Nanobody mutations against an XRE family transcriptional regulator

The target is an XRE family DNA-binding transcriptional regulator from Actinomycetes.

Target sequence: MRTISMQWNLRQVMADRGLFQTSQLLPLLEERGIHLTREHVYRLVTKPPQRLNTDVFVALCDALGCTPNDLVVPVVEQRPAAKTGTTDSGPKIGSLRPVRAKVRRPDGA

Starting nanobody, numbered sequentially: DVQLVESGGGLVQPGGSLRLSCAASESISSLSMMAWYRQGPGEQRELVAVIFSTGSTNYADSVKGRFTISRDNAKNMVYLLMSNLRPEDTAVYYCNRRVRGPWGQGTQVTVSS

The predicted pose of the binder on its target:
């Protein structure tokens, strides 16, 4: 089973450019038509957003001279939830090979 | 794509001054960030100074009080005025709007007694 999460790098990208105060980002966003409260910008810088407006996203990239990949890094954790089905102590979950969980049936398209 | 060309480097004595220029091929008035970086012999490239469209600036600690970044949107130019130069300032200086490449050829500054 795959677990996917996000590493949100906005604070680091700002720091690489000498922007250490979140209030410095607000006017750059306003120049790009993005009108967020100071509190909203603070949360955006300090916490990974669960939802992000794409207009805000591209405005951040333009303001900071970076790309989407600089801000968002996918983190994929592969869990062997369907391990080979053996353990030293006995059967594991799903005491059988799970489904023909072919990795990709998009292959199966 | 904005092409950026650095110039104004040279050989200077300690305590001297230079002004570096960065000429842009397109208008810079819509660009947020413009920055100067430098890379000394055998070293990694480092940020020296940055200026944003808001006029906000920031400097590496090693150059604060000695270097001044400015931009002239009408001339599509970014400048780095370097004062009280020291041997440690010897490097190739690069102008860029991004943290990463592509990089121009840069302009060499050598501070030597």
């Amino acid at each position: 089973m795959r677990t996917i999460s996000m590493q949100w790098n906005l604070r680091q990208v700002m720091a690489d450019r000498g922007l250490f105060q979140t209030s410095q980002l607000l006017p750059l966003l306003e120049e790009r038509g993005i009108h967020l409260t100071r509190e909203h910008v603070y949360r955006l810088v300090t916490k990974p957003p669960q939802r992000l407006n794409t207009d805000v996203f591209v405005a951040l990239c333009d303001a900071l001279g970076c790309t989407p990949n600089d801000l968002v890094v996918p983190v994929v954790e592969q869990r062997p939830a369907a391990k080979t089905g053996t353990t030293d102590s006995g059967p594991k979950i799903g005491s059988l090979r799970p489904v023909r969980a072919k990795v990709r049936r998009p292959d199966g398209a | 794509d904005v092409q950026l060309v650095e110039s104004g480097g040279g050989l200077v004595q300690p305590g001297g001054s230079l002004r570096l220029s960065c000429a842009a091929s397109e208008s810079i008035s819509s660009l947020s960030m413009m920055a100067w970086y430098r890379q000394g012999p055998g070293e990694q490239r480092e940020l020296v100074a940055v200026i944003f469209s808001t006029g906000s600036t920031n400097y590496a600690d090693s150059v604060k009080g000695r270097f001044t970044i400015s931009r002239d949107n009408a001339k599509n130019m970014v400048y780095l005025l370097m004062s009280n130069l020291r041997p440690e300032d010897t490097a190739v200086y690069y102008c860029n709007r991004r943290v990463r490449g592509p990089w121009g050829q840069g302009t060499q500054v050598t501070v030597s007694s």

Nothing here is measured; all structures and binding effects are computational predictions.

With Ser32Gly + Phe52Leu + Arg98Asn + Arg100Asn in the nanobody, affinity will probably decrease. Originally, Ser32 hydrogen-bonds to the backbone of target Ala63, Phe52 rests against target Arg17, Leu19 and Leu28, Arg98 meets target Gly65, and Arg100 forms a salt bridge with target Asp70. The candidate has no reliable docking, and the loss can't be assigned to one mutation.

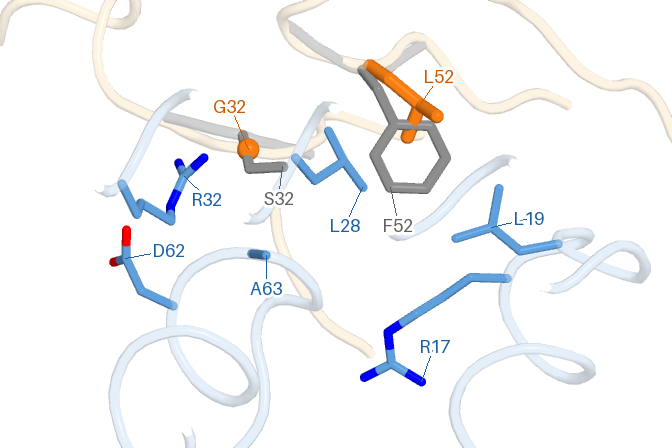
Phe52Leu and Ser32Gly overlaid on the earlier pose near target Arg17, Leu19 and Ala63, with old side chains gray, new ones orange and target residues blue. Dashes in these pictures mark polar contacts in a single prediction; the text counts only contacts that most of the models share.

Checked in silico, Met33Pro + Asn58Tyr + Val99Ile looks like a downgrade. Met33 in CDR1 and Val99 in CDR3 both lean on target Arg17, while Asn58 in CDR2 touches target Gly18. Disturbing all three loops around this one patch may be too much, and the model finds no convincing placement. The start remains the working design.

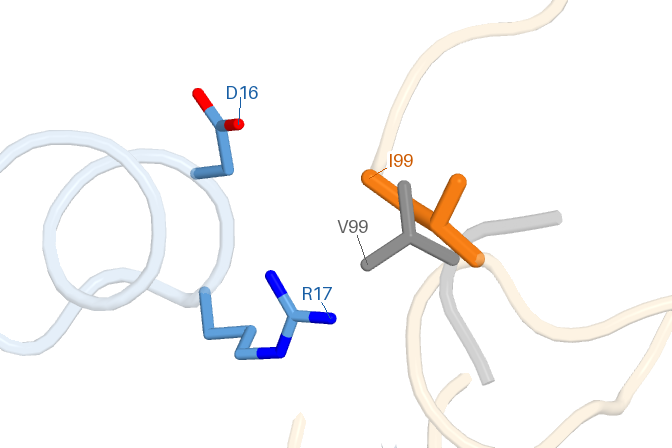
Val99Ile overlaid on the earlier pose near target Asp16 and Arg17.

The predicted effect of Ser32Gly + Met33Ile + Ala35Pro + Arg97Asn, judged against the working design, is a large improvement. The nanobody shifts position. Gly32 gives up the hydrogen bond to target Ala63, but Ile33 reaches beyond target Arg17 to Leu19, Leu28 and Leu64, a hydrophobic patch suited to an aliphatic side chain. Pro35 now meets target Arg17, and the Asn97 backbone hydrogen-bonds to it. Framework Tyr37 adds hydrogen bonds to target Arg17 and the Asp16 backbone, while Phe52 and Thr54 leave target Leu28. Losing a positive charge near the target's arginine might also help, though no mutation is isolated. All four carry forward.

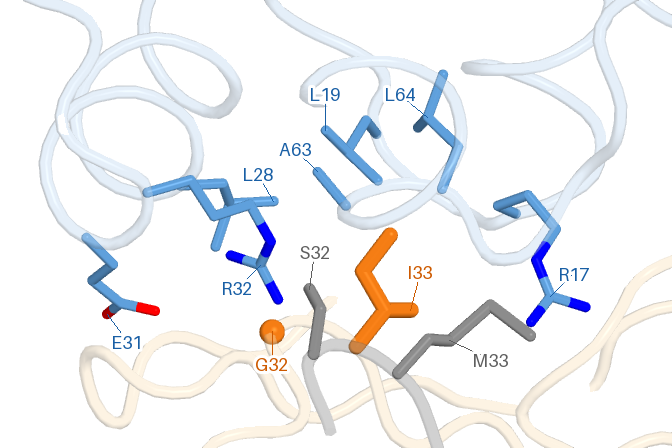
Met33Ile and Ser32Gly near target Arg17, Leu19, Leu28 and Leu64.

Per the calculations, Thr54Asp + Arg98Gly + Val99Pro + Arg100Gln appears to compromise binding badly, leaving no dependable pose. Val99 has a backbone hydrogen bond with target Gly65, which proline, lacking an amide hydrogen, could disrupt. Glutamine also can't keep Arg100's salt bridge to target Asp70. Either could contribute.

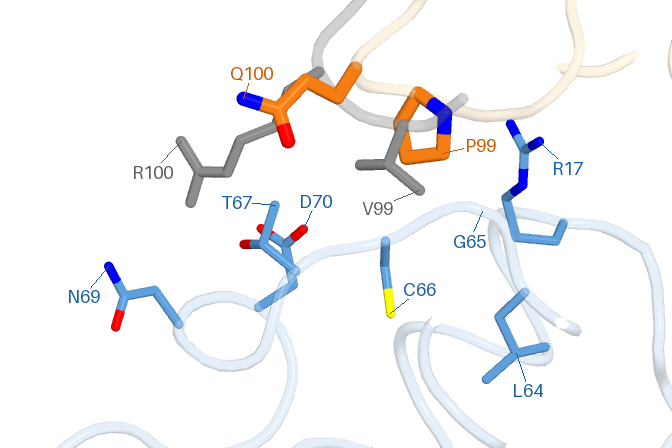
Val99Pro and Arg100Gln overlaid on the earlier pose near target Gly65 and Asp70.

In the event of Asn58Glu, affinity will probably drop sharply. In the working design, Asn58 hydrogen-bonds to target Gln24 and the Gly18 backbone, and lies against target Phe20. Asparagine can both donate and accept hydrogen bonds, whereas glutamate is longer, charged and only accepts. That may be why this single mutation leaves the docking unresolved.

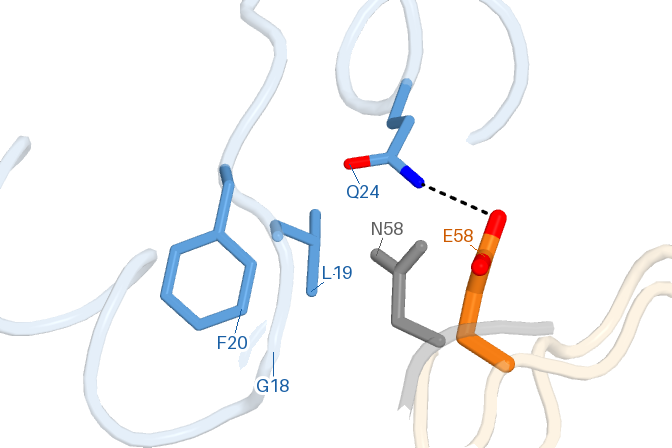
Asn58Glu near target Gly18, Phe20 and Gln24.

Run in silico, Leu31Glu + Arg98Trp + Val99Tyr looks like a major downgrade. Beforehand, Leu31 only grazes target Arg32, Arg98 grazes target Arg17 and Gly65, and Val99 sits against target Arg17, Cys66 and Asp70. No trustworthy complex emerges, so there are no new contacts to explain the result.

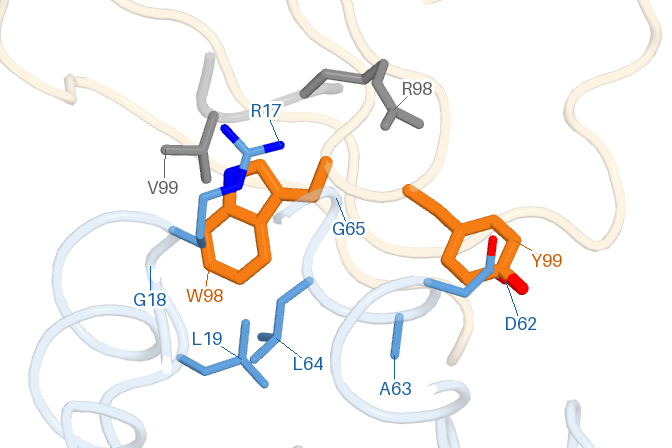
Val99Tyr and Arg98Trp overlaid on the earlier pose near target Arg17 and Gly65.

The computed effect of Val99Tyr alone is an improvement. Tyrosine keeps valine's contacts, including the backbone bond with target Gly65, and extends to target Val13 and Asp16, hydrogen-bonding to the latter. A ring with a polar tip seems well matched to this partly greasy, partly charged surface. Elsewhere, Leu47 picks up target Phe20 and Arg98 settles against target Gly65. Tyr99 joins the working design, and the previous loss now points to Leu31Glu, Arg98Trp or the combination.

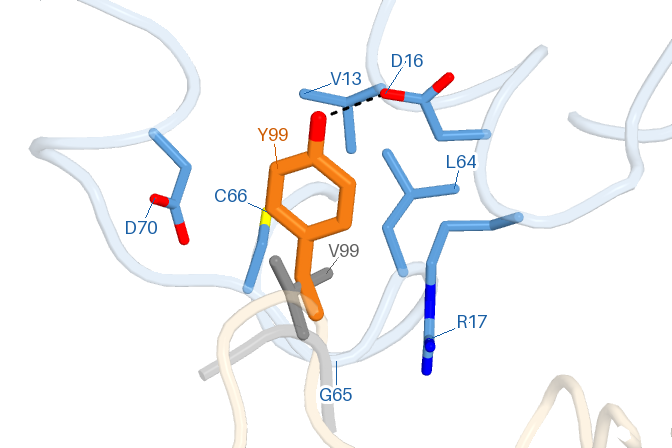
Val99Tyr near target Val13, Asp16, Arg17 and Asp70.

According to the model, Ile33Asn + Val50Ala + Tyr99Gly appears to weaken binding severely. Ile33 covers target Arg17, Leu19 and Leu64, Val50 touches target Gly18, and Tyr99 spans five target residues. Each replacement removes hydrophobic surface, which plausibly explains why the candidate finds no settled position.

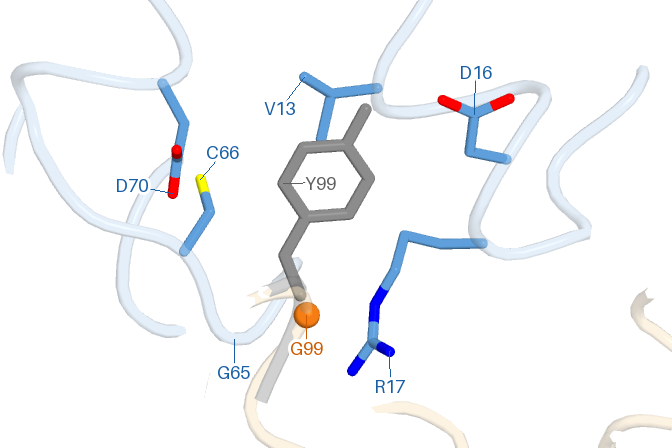
Tyr99Gly overlaid on the earlier pose near target Val13, Asp16 and Arg17.

With Leu31Ile + Ile33Val + Thr54Gly, affinity will probably increase. Ile31 loses leucine's faint contact with target Arg32, Val33 keeps target Arg17 and Leu19 but drops Leu64, and Gly54 trades target Pro27 for a light brush with target Glu31. Pro35 sits more steadily against target Arg17, but the contacts mostly shrink and don't readily explain the gain. All three enter the working design.

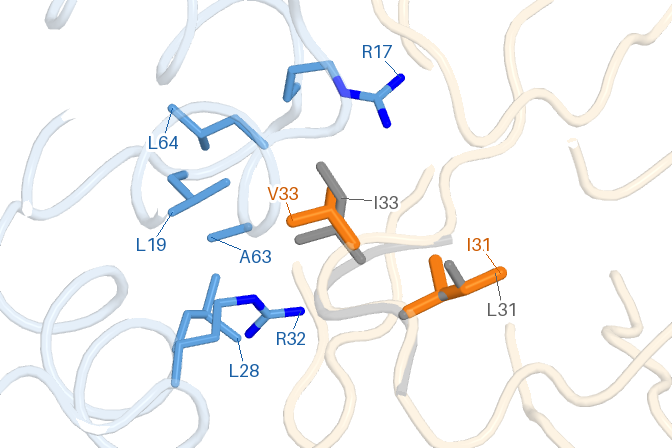
Ile33Val and Leu31Ile near target Arg17, Leu19, Arg32 and Leu64.

Checked computationally, Phe52Ile + Tyr59Gly + Asn96Ser + Tyr99Asn looks like a big step down. Ile52 keeps target Leu19 and Gln24 and adds Leu28, Ser96 preserves a backbone bond to target Arg17, and Gly59 loses only a marginal touch on target Phe20. Asn99, however, lets go of target Val13, Asp16 and Asp70, and Leu47 comes off target Arg17. Losing the Tyr99 ring is the leading suspect, though it isn't tested alone.

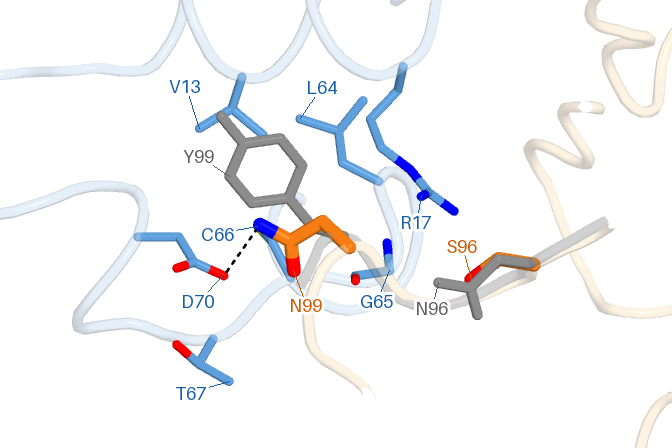
Tyr99Asn and Asn96Ser near target Val13, Arg17 and Asp70.

The predicted effect of Pro35Lys + Val50Leu + Tyr99Thr is a steep reduction, with no credible docking. Lysine would put a positive charge where Pro35 meets target Arg17, leucine could crowd target Gly18, and threonine is probably too short to reach target Asp16 as Tyr99 does.

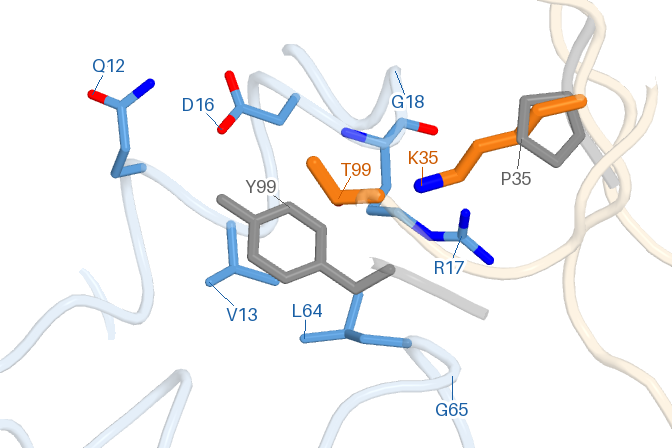
Tyr99Thr and Pro35Lys overlaid on the earlier pose near target Asp16, Arg17 and Gly18.

Per the calculations, Gly32Leu + Asn97Asp + Tyr99Ser appears to hurt binding greatly, and the pose becomes uncertain. Gly32 lies close to target Leu28, Arg32 and Ala63, perhaps without room for leucine. Asn97 engages target Arg17 through its backbone, so an acidic side chain there needn't create a salt bridge. Serine keeps Tyr99's hydroxyl but not its reach.

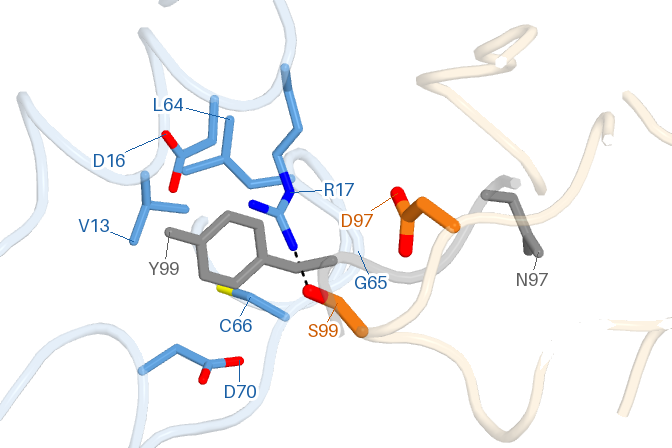
Tyr99Ser and Asn97Asp near target Asp16, Arg17 and Gly65.

In the event of Tyr99Trp, affinity will probably decrease. Tryptophan touches the same target residues and keeps the hydrogen bonds to target Asp16 and Gly65, while Leu47 loses target Arg17. The bulkier ring may nudge that arginine, but the contacts say little about why tyrosine is preferred. Tyr99 stays.

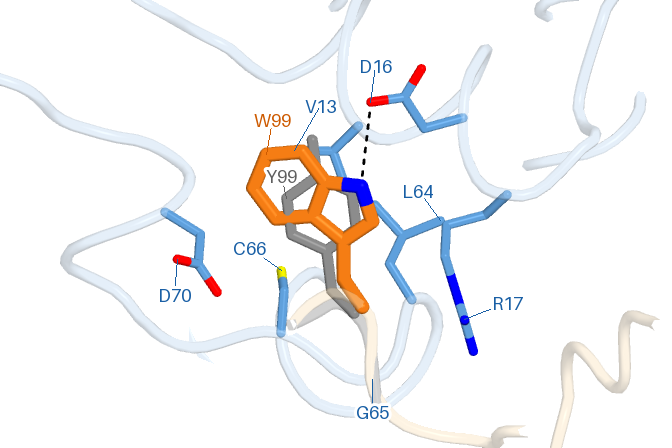
Tyr99Trp near target Val13, Asp16, Arg17 and Asp70.

Tested in silico, Phe52Tyr looks like a large downgrade. Phe52 rests on target Leu19 and Gln24; tyrosine keeps Leu19 and hydrogen-bonds to the backbone of target Arg17 and Gly18. Meanwhile, Val33 swaps target Leu19 for Leu64, Pro35 leaves target Arg17, and Tyr37 loses its bond to the target Asp16 backbone. Accommodating one hydroxyl seems to cost the surrounding fit more than the new bonds repay.

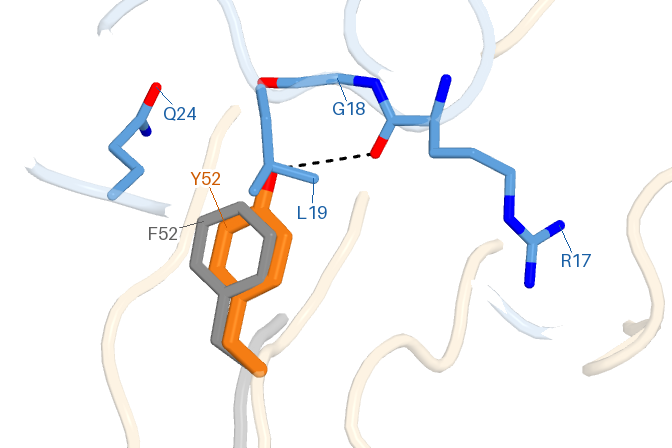
Phe52Tyr near target Arg17, Gly18, Leu19 and Gln24.

The modelled effect of Pro35Ser + Phe52His + Arg98Ala + Tyr99Phe is a large reduction, with no clear binding position. The mutations put polar groups against target Arg17 and Leu19, trim the side chain meeting target Gly65, and remove the hydroxyl that presumably bonds to target Asp16. Phe99's own contribution can't be separated out.

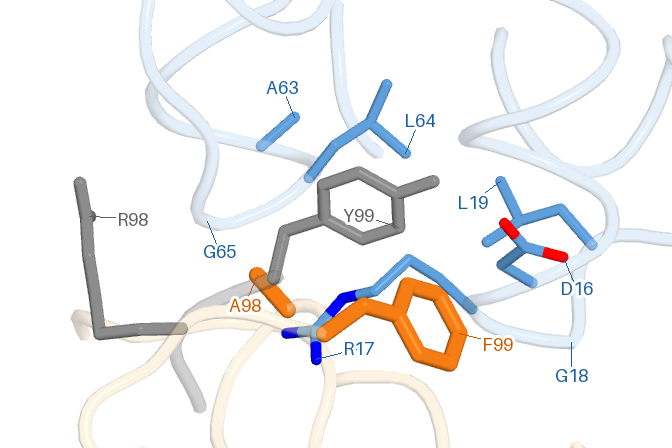
Tyr99Phe and Arg98Ala overlaid on the earlier pose near target Asp16, Arg17 and Gly65.

According to the model, Ser30Asn + Asn58Ile + Tyr59Leu + Arg98Asp appears to undermine binding heavily, and the docking is unreliable. Ser30 bonds to target Arg32 through its backbone and Tyr59 hardly reaches target Phe20, so the likelier causes are elsewhere. Isoleucine can't reproduce Asn58's side-chain hydrogen bonding, and Asp98 reverses a charge beside target Gly65.

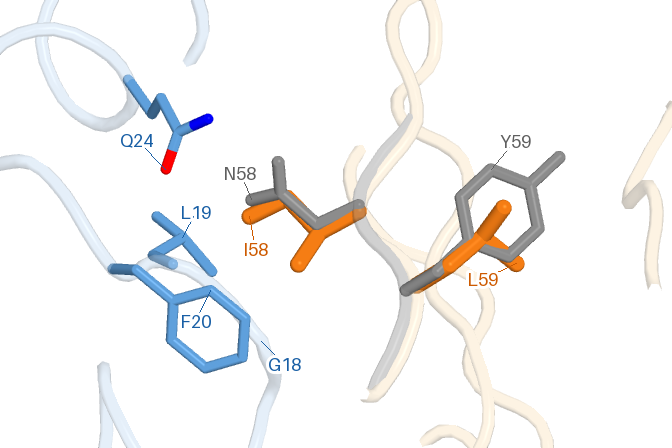
Asn58Ile and Tyr59Leu overlaid on the earlier pose near target Gly18, Phe20 and Gln24.

The best design overall carries Leu31Ile + Ser32Gly + Met33Val + Ala35Pro + Thr54Gly + Arg97Asn + Val99Tyr. It has a confidently modelled interface and is predicted to bind far better than the start.

Final sequence: DVQLVESGGGLVQPGGSLRLSCAASESISSIGVMPWYRQGPGEQRELVAVIFSGGSTNYADSVKGRFTISRDNAKNMVYLLMSNLRPEDTAVYYCNNRYRGPWGQGTQVTVSS

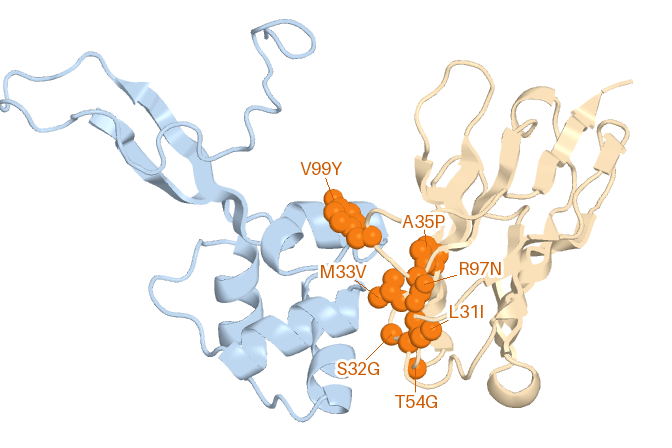
The final complex, with the target pale blue, the nanobody pale orange and side chains that differ from the start as orange spheres.

The predictions favor a binder that surrounds target Arg17, packing against it with Val33, Pro35, Leu47 and Tyr99 and hydrogen-bonding to it through Tyr37 and the backbones of residues 96 and 97. Single mutations give the clearest preferences: tyrosine over valine or tryptophan at 99, reaching target Val13 and Asp16; phenylalanine over tyrosine at 52, against target Leu19; and asparagine over glutamate at 58, by target Gly18 and Gln24. Combined mutations suggest, less firmly, glycine at 32, a branched hydrophobic residue at 33, and keeping Arg98 and the Arg100 salt bridge to target Asp70. Ser30 and Ser53 add hydrogen bonds to target Arg32 and Glu31, respectively.

The predictions argue against shrinking Tyr99, charging position 58, or adding polarity to the packing around target Arg17 and Leu19, where even new hydrogen bonds can come with a poorer overall fit.